Target, a DUF1902 domain-containing protein from Nitrobacteraceae: MSPLVIRVDYDEEAGVWVAQSDQIPLVTEADTFEILYRKMPDLIQDVLADNGDPRAGADVPFELITQSNAKPRFRVA

Starting binder, a 123-residue nanobody (VHH): QVQLVESGGGLVQAGGSLRLSCAASESISSFKAIGWFRQAPGPEREFVATILIRSGSTYYRNSVKGRFTISRDNAKNTVYLQMNNMKPEDTAVYYCAANPRGSAVAPGKYDYWGQGTQVTVSS

The site on the target comprised strand residues D9, D11, G15, V16, V18, Q20, V27, T28 and E29, loop residues A14, P25, L26 and D31, and helix residues L43, D46, V47 and D50. Numbering was sequential along each chain and followed no antibody scheme. All structures were modeled, and each binding outcome was a prediction drawn from them, not a measurement. In each trial, a script changed the best design so far, here called the parent sequence.

## Trial 1

S57R/G102D/A106Q changed CDR2 and CDR3 of the starting binder, which could not be reliably placed on the target. For binding, the combination was predicted to be beneficial, and it became the parent sequence. Binder R57 formed a salt bridge with target D9, lay against V18 and hydrogen-bonded to Q20. Binder D102 paired with target K39, and binder Q106 met target D46 and D50. The complementary charges may have helped define a pose, although no change was tested alone.

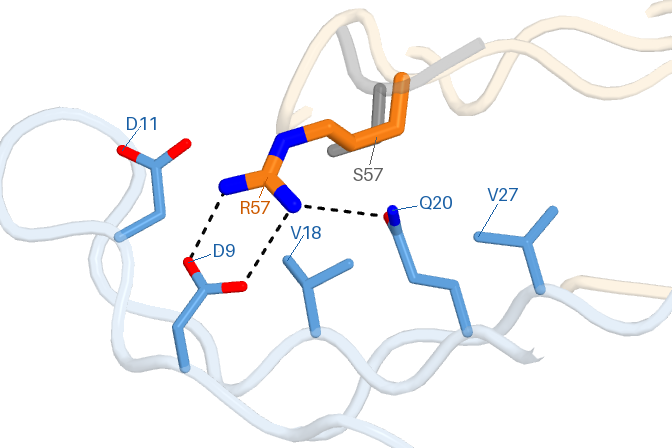
S57R is shown with the old side chain in gray, the new one in orange, and target D9, D11, V18, Q20 and V27 in blue. These views use one predicted model apiece and draw its polar contacts as dashes; only those that persist from model to model count as bonds in the text.

## Trial 2

P100S/D102G/V105L altered CDR3, where P100 had no stable contact, D102 paired with target K39 and V105 touched target V47. Carrying these changes, the binder was greatly improved in predicted binding and became the parent sequence.

The pose shifted. Binder L105 rested on target P25 and V27, while binder G102 only grazed the surface and S100 made no lasting contact. Binder S103 gained hydrogen bonds to the target backbone at P25 and V27, and binder A104 bonded backbone to backbone with V27. These gains plausibly outweighed the lost salt bridge and the loss of CDR2 contacts with target T28, E29 and Q20. Glycine and the removal of proline may have freed the loop to settle against the strand.

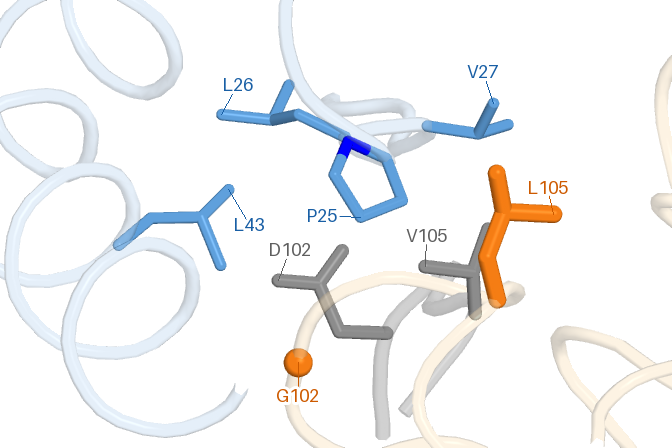
V105L and D102G are shown near target P25, L26, V27 and L43, with the old binder laid onto the new pose.

## Trial 3

L52W/L105W enlarged two binder leucines, the first lying against target V27 and E29, the second against P25 and V27. This binder was a far weaker predicted hit than the parent sequence, which was kept. No reliable pose emerged, perhaps because the space around target V27 could not accommodate one or both indole rings.

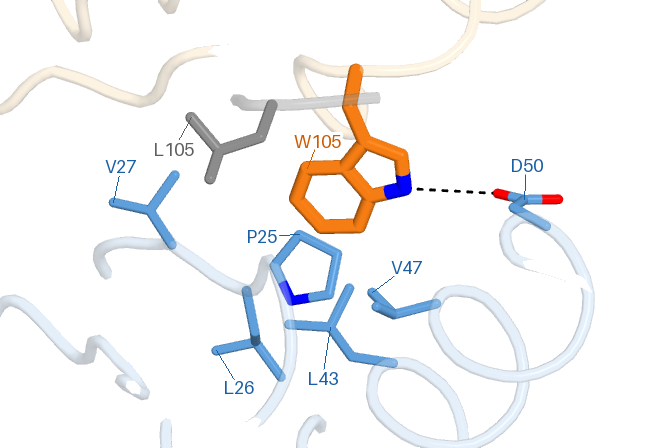
L105W is shown with target P25, L26, V27, L43, V47 and D50.

## Trial 4

S55F/Q106R replaced binder residues that hydrogen-bonded to target E29 and D50, respectively. The pair was predicted to be highly detrimental to binding and was dropped. The variant could not be placed with confidence. Phenylalanine lacks the serine hydroxyl, and any attraction between arginine and the acidic helix apparently failed to compensate.

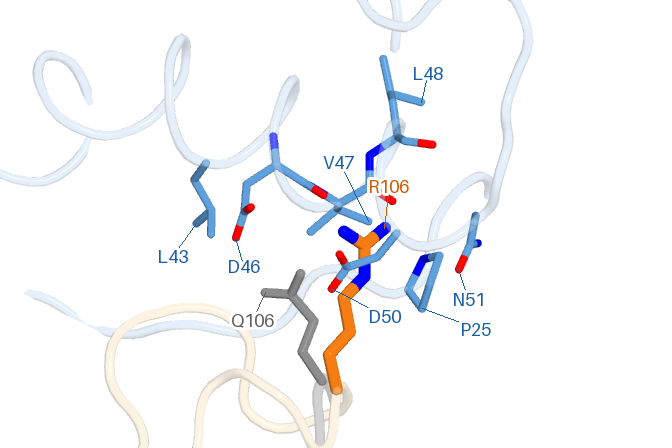
Q106R is shown near target D46, V47 and D50, with the variant laid onto the parent pose.

## Trial 5

S55K/Y59I/S103N changed binder residues that contacted, in turn, target E29, V27, and the backbone of P25 and V27. With these changes, modeled binding was severely impaired, and the parent sequence stood. The pose was unresolved, leaving the cause unclear, though longer polar side chains may not have fitted where the serines did.

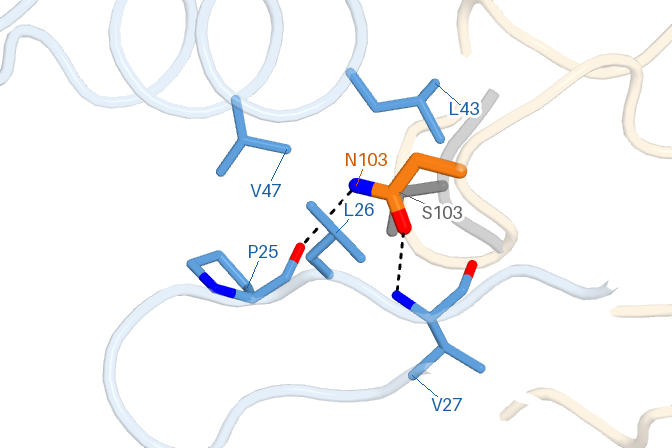
S103N is shown with target P25, L26, V27, L43 and V47.

## Trial 6

In R54Y/R57E/Q106R, the original binder R54 had paired with target D31, touched V16 and bonded to the A14 backbone. Binder R57 had bridged target D9 and D11 over V18, and binder Q106 had met target V47 and D50. The variant was a much weaker computed hit and was discarded. It had no dependable pose. Both CDR2 arginines were gone, and a glutamate facing the target aspartates probably added repulsion.

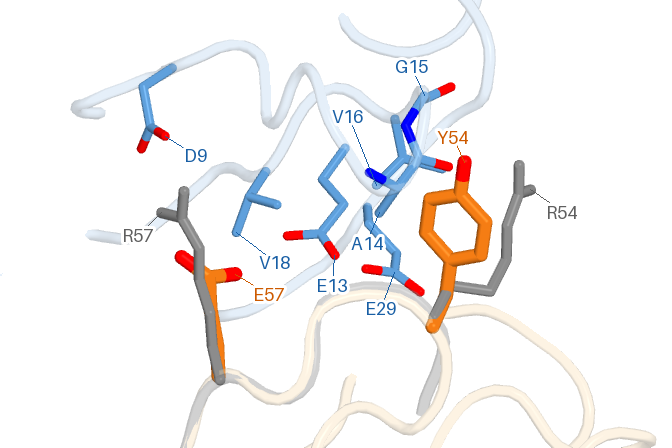
R54Y and R57E are shown near target D9, A14, V16, V18 and E29, with the variant laid onto the parent pose.

## Trial 7

R57Q/S103Y replaced the binder arginine paired with target D9 and D11 and the serine bonded to the target backbone. The effect on predicted binding was strongly detrimental, so the parent sequence remained. Binder Q57 still touched target V18 but made no salt bridges, and binder Y103 lay against target L43 without the backbone bonds. A new hydrogen bond from the binder G102 backbone to target T28 seemed insufficient to offset these losses.

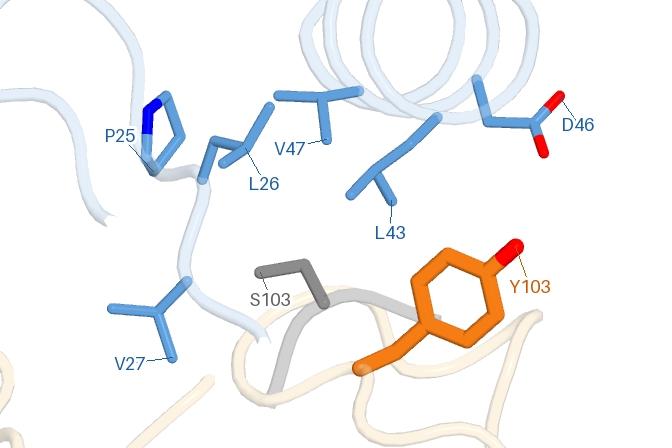
S103Y is shown with target P25, L26, V27, L43, D46 and V47.

## Trial 8

S103R/A104T changed the binder residues that held the target backbone at P25 and V27. Relative to the parent sequence, the binder was greatly impaired in predicted binding and was not retained. Binder R103 formed a salt bridge with target D42, whereas binder T104 had no persistent contact. The backbones of binder R54 and S55 gained hydrogen bonds to target E29. The original attachment of CDR3 to the strand appeared to matter more than these additions.

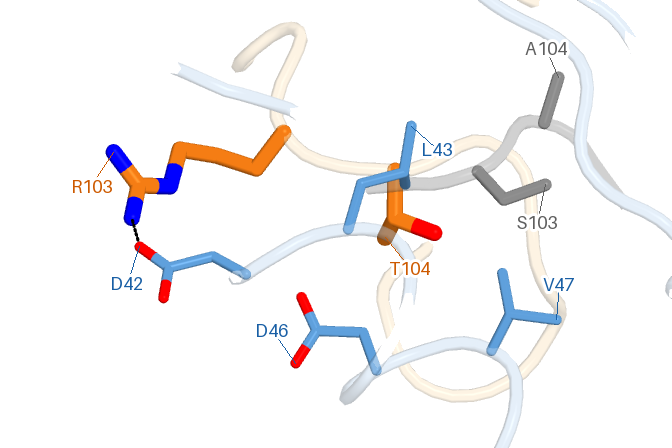
S103R and A104T are shown near target D42, L43, D46 and V47, with the old binder laid onto the new pose.

## Trial 9

R57I/Y59Q/S103R altered the binder's contacts with target D9, D11 and V18, with V27, and with the P25 and V27 backbone, respectively. The result was a far weaker modeled hit and was set aside. No convincing pose was found. Loss of the charge at 57, the ring at 59 or the small hydroxyl side chain at 103 could each have contributed.

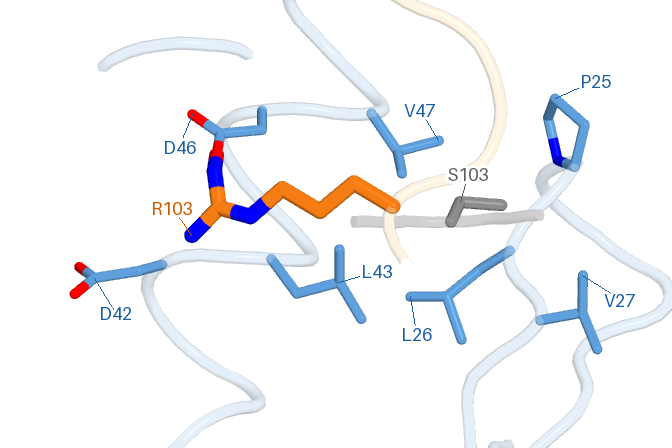
S103R is shown with target P25, V27, D42, L43 and D46.

## Trial 10

R57S/L105V/Q106A restored three starting residues. In the parent sequence, these positions contacted target D9, D11 and V18; P25 and V27; and V47 and D50. The reversion was computed to be very detrimental to binding and was rejected. Binder S57 only brushed target V18 and Q20, and binder A106 touched target D46 without bonding to D50. Binder V105 kept the leucine's partners, and binder L52 gained contact with target T28, so the lost polar interactions seemed the likelier cause.

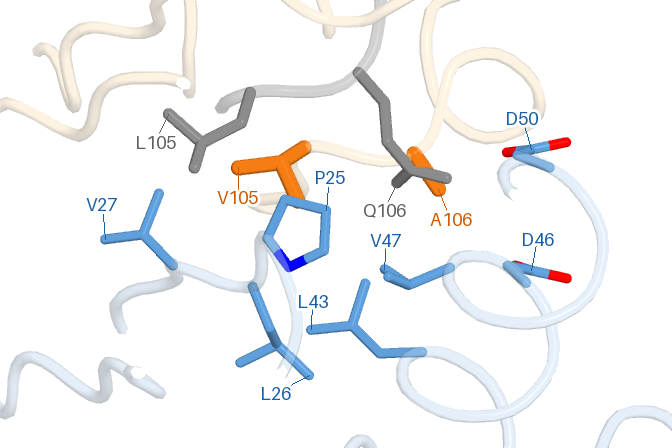
L105V and Q106A are shown with target P25, V27, D46, V47 and D50.

## Trial 11

S55Y/Y59I/L105F replaced the binder serine bonded to target E29 and two side chains resting on target V27. Carrying them, the binder was expected to bind far less well than the parent sequence, which was retained. Its placement was uncertain. Rings at 55 and 105 may have crowded the interface, while isoleucine offered no flat face at 59.

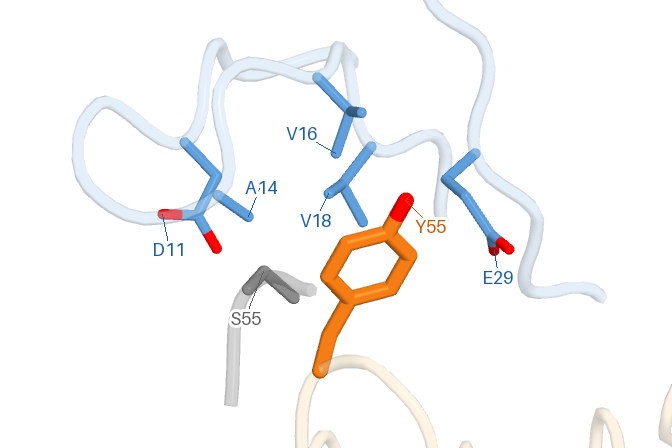
S55Y is shown with target D11, A14, V16, V18 and E29.

## Trial 12

L52Q/G102I/S103Y changed the binder leucine against target V27 and E29, the glycine skimming V27, T28 and L43, and the serine bonded to the target backbone. This binder was a much weaker predicted hit and was not carried forward. It adopted no well-defined pose, possibly because bulky neighbors at 102 and 103 kept CDR3 away from the strand.

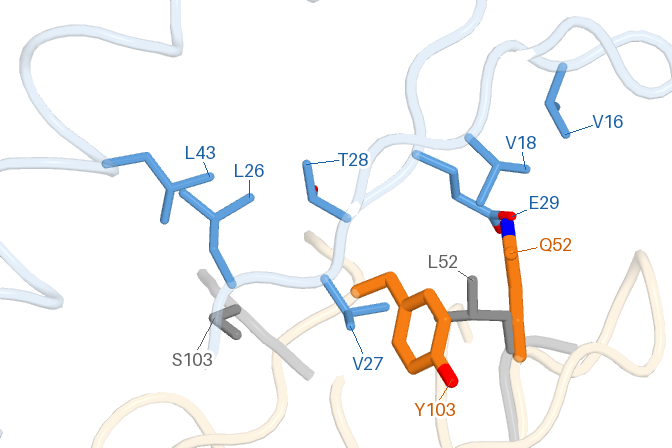
S103Y and L52Q are shown near target V27, T28, E29 and L43, with the variant laid onto the parent pose.

## Trial 13

L52S/G102N/K109R changed the same leucine and glycine, together with the binder lysine paired with target D46. For predicted binding, the set was highly detrimental, and the parent sequence stayed. Binder S52 hydrogen-bonded to target E29, binder N102 grazed target K39, and binder R109 preserved the salt bridge. However, the pose moved: although binder Y59 gained a bond to target E29, binder R57 lost target D9 and binder S103 lost its backbone partners. The penalty probably arose from these indirect losses.

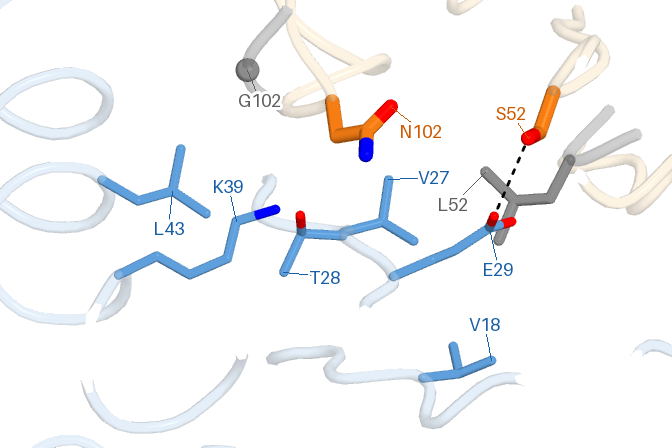
L52S and G102N are shown with target V18, V27, T28, E29, K39 and L43.

## Trial 14

A33S/Y59F changed a CDR1 alanine with no stable target contact and the binder tyrosine lying on target V27. With this pair, the binder was improved in predicted binding and became the parent sequence. Binder F59 touched target Q20 as well as V27, while binder S33 still made no steady contact. Binder R54 and S55 gained backbone hydrogen bonds to target E29, against which R54 now also lay. Removing the hydroxyl may have let CDR2 seat more closely, but an indirect effect of S33 could not be excluded.

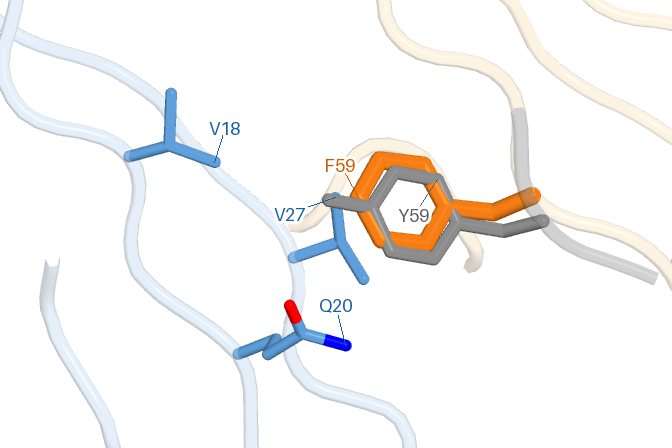
Y59F is shown with target V18, Q20 and V27.

## Trial 15

R57H/F59I replaced the binder arginine contacting target D9, D11 and V18 and the ring against target Q20 and V27. The variant was a weaker modeled hit than the parent sequence and was dropped. Binder H57 touched target V18 and hydrogen-bonded to Q20 but formed no salt bridges, and binder I59 reached only target V27. The shorter, mostly neutral histidine and the smaller isoleucine probably covered this surface less well.

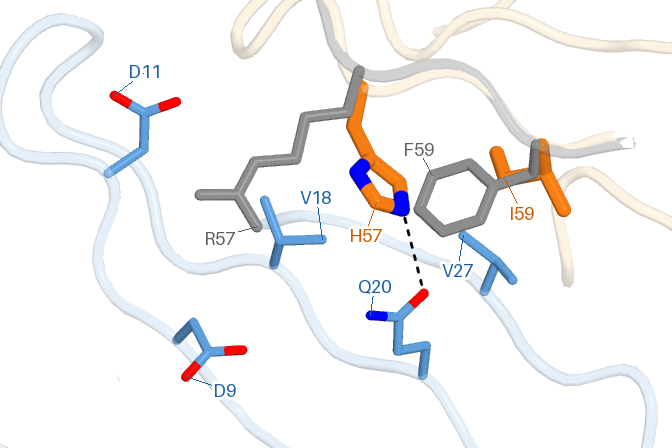
R57H and F59I are shown with target D9, D11, V18, Q20 and V27.

## Trial 16

R54Y/S103I/L105Y changed the binder arginine contacting target A14, V16, E29 and D31, and two CDR3 residues lying along target P25 to V27. The combination was predicted to be strongly detrimental to binding and was not kept. No trustworthy pose remained. A lost charge, a lost hydroxyl and added bulk were all plausible causes.

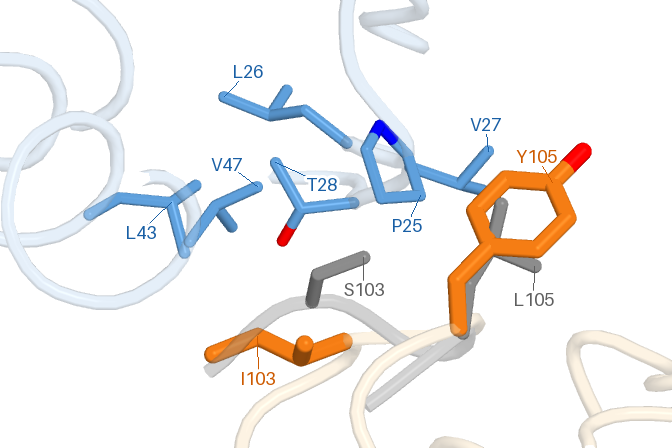
S103I and L105Y are shown near target P25, L26, V27 and L43, with the variant laid onto the parent pose.

## Final design and target preferences

The best design came from trial 14 and carried A33S/S57R/Y59F/P100S/V105L/A106Q, with position 102 having returned to glycine. Its interface was modeled with confidence, and its predicted binding was far better than that of the starting binder.

Final sequence: QVQLVESGGGLVQAGGSLRLSCAASESISSFKSIGWFRQAPGPEREFVATILIRSGRTFYRNSVKGRFTISRDNAKNTVYLQMNNMKPEDTAVYYCAANSRGSALQPGKYDYWGQGTQVTVSS

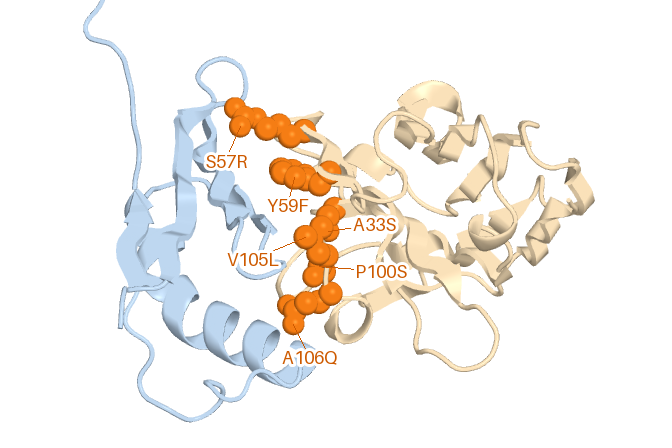
The final complex is shown with the target in pale blue, the binder in pale orange, and side chains that differ from the start as orange spheres.

The predictions favored a binder that engaged the target backbone around V27, covered the nearby nonpolar surface and met the surrounding acids with positive charge. In CDR3, this meant flexible G102, small hydroxyl-bearing S103 and compact A104 along the strand. Aliphatic L52 and L105 and aromatic F59 of the binder surrounded target V27. In CDR2, R54 paired with target D31, R57 paired with target D9 and D11, and small, polar S55 bonded to target E29. At the helix, binder Q106 touched target V47 and bonded to the D46 backbone, while binder K109 formed a salt bridge with D46.

The predictions disfavored variants that removed either CDR2 arginine, enlarged binder positions 55 or 102 to 104, replaced L52 or Q106, put a ring at 105 or removed the ring at 59. Because changes always came in groups, these preferences remained inferences, best supported for R57 and S103. New contacts elsewhere did not make up for losing the interactions of these two residues.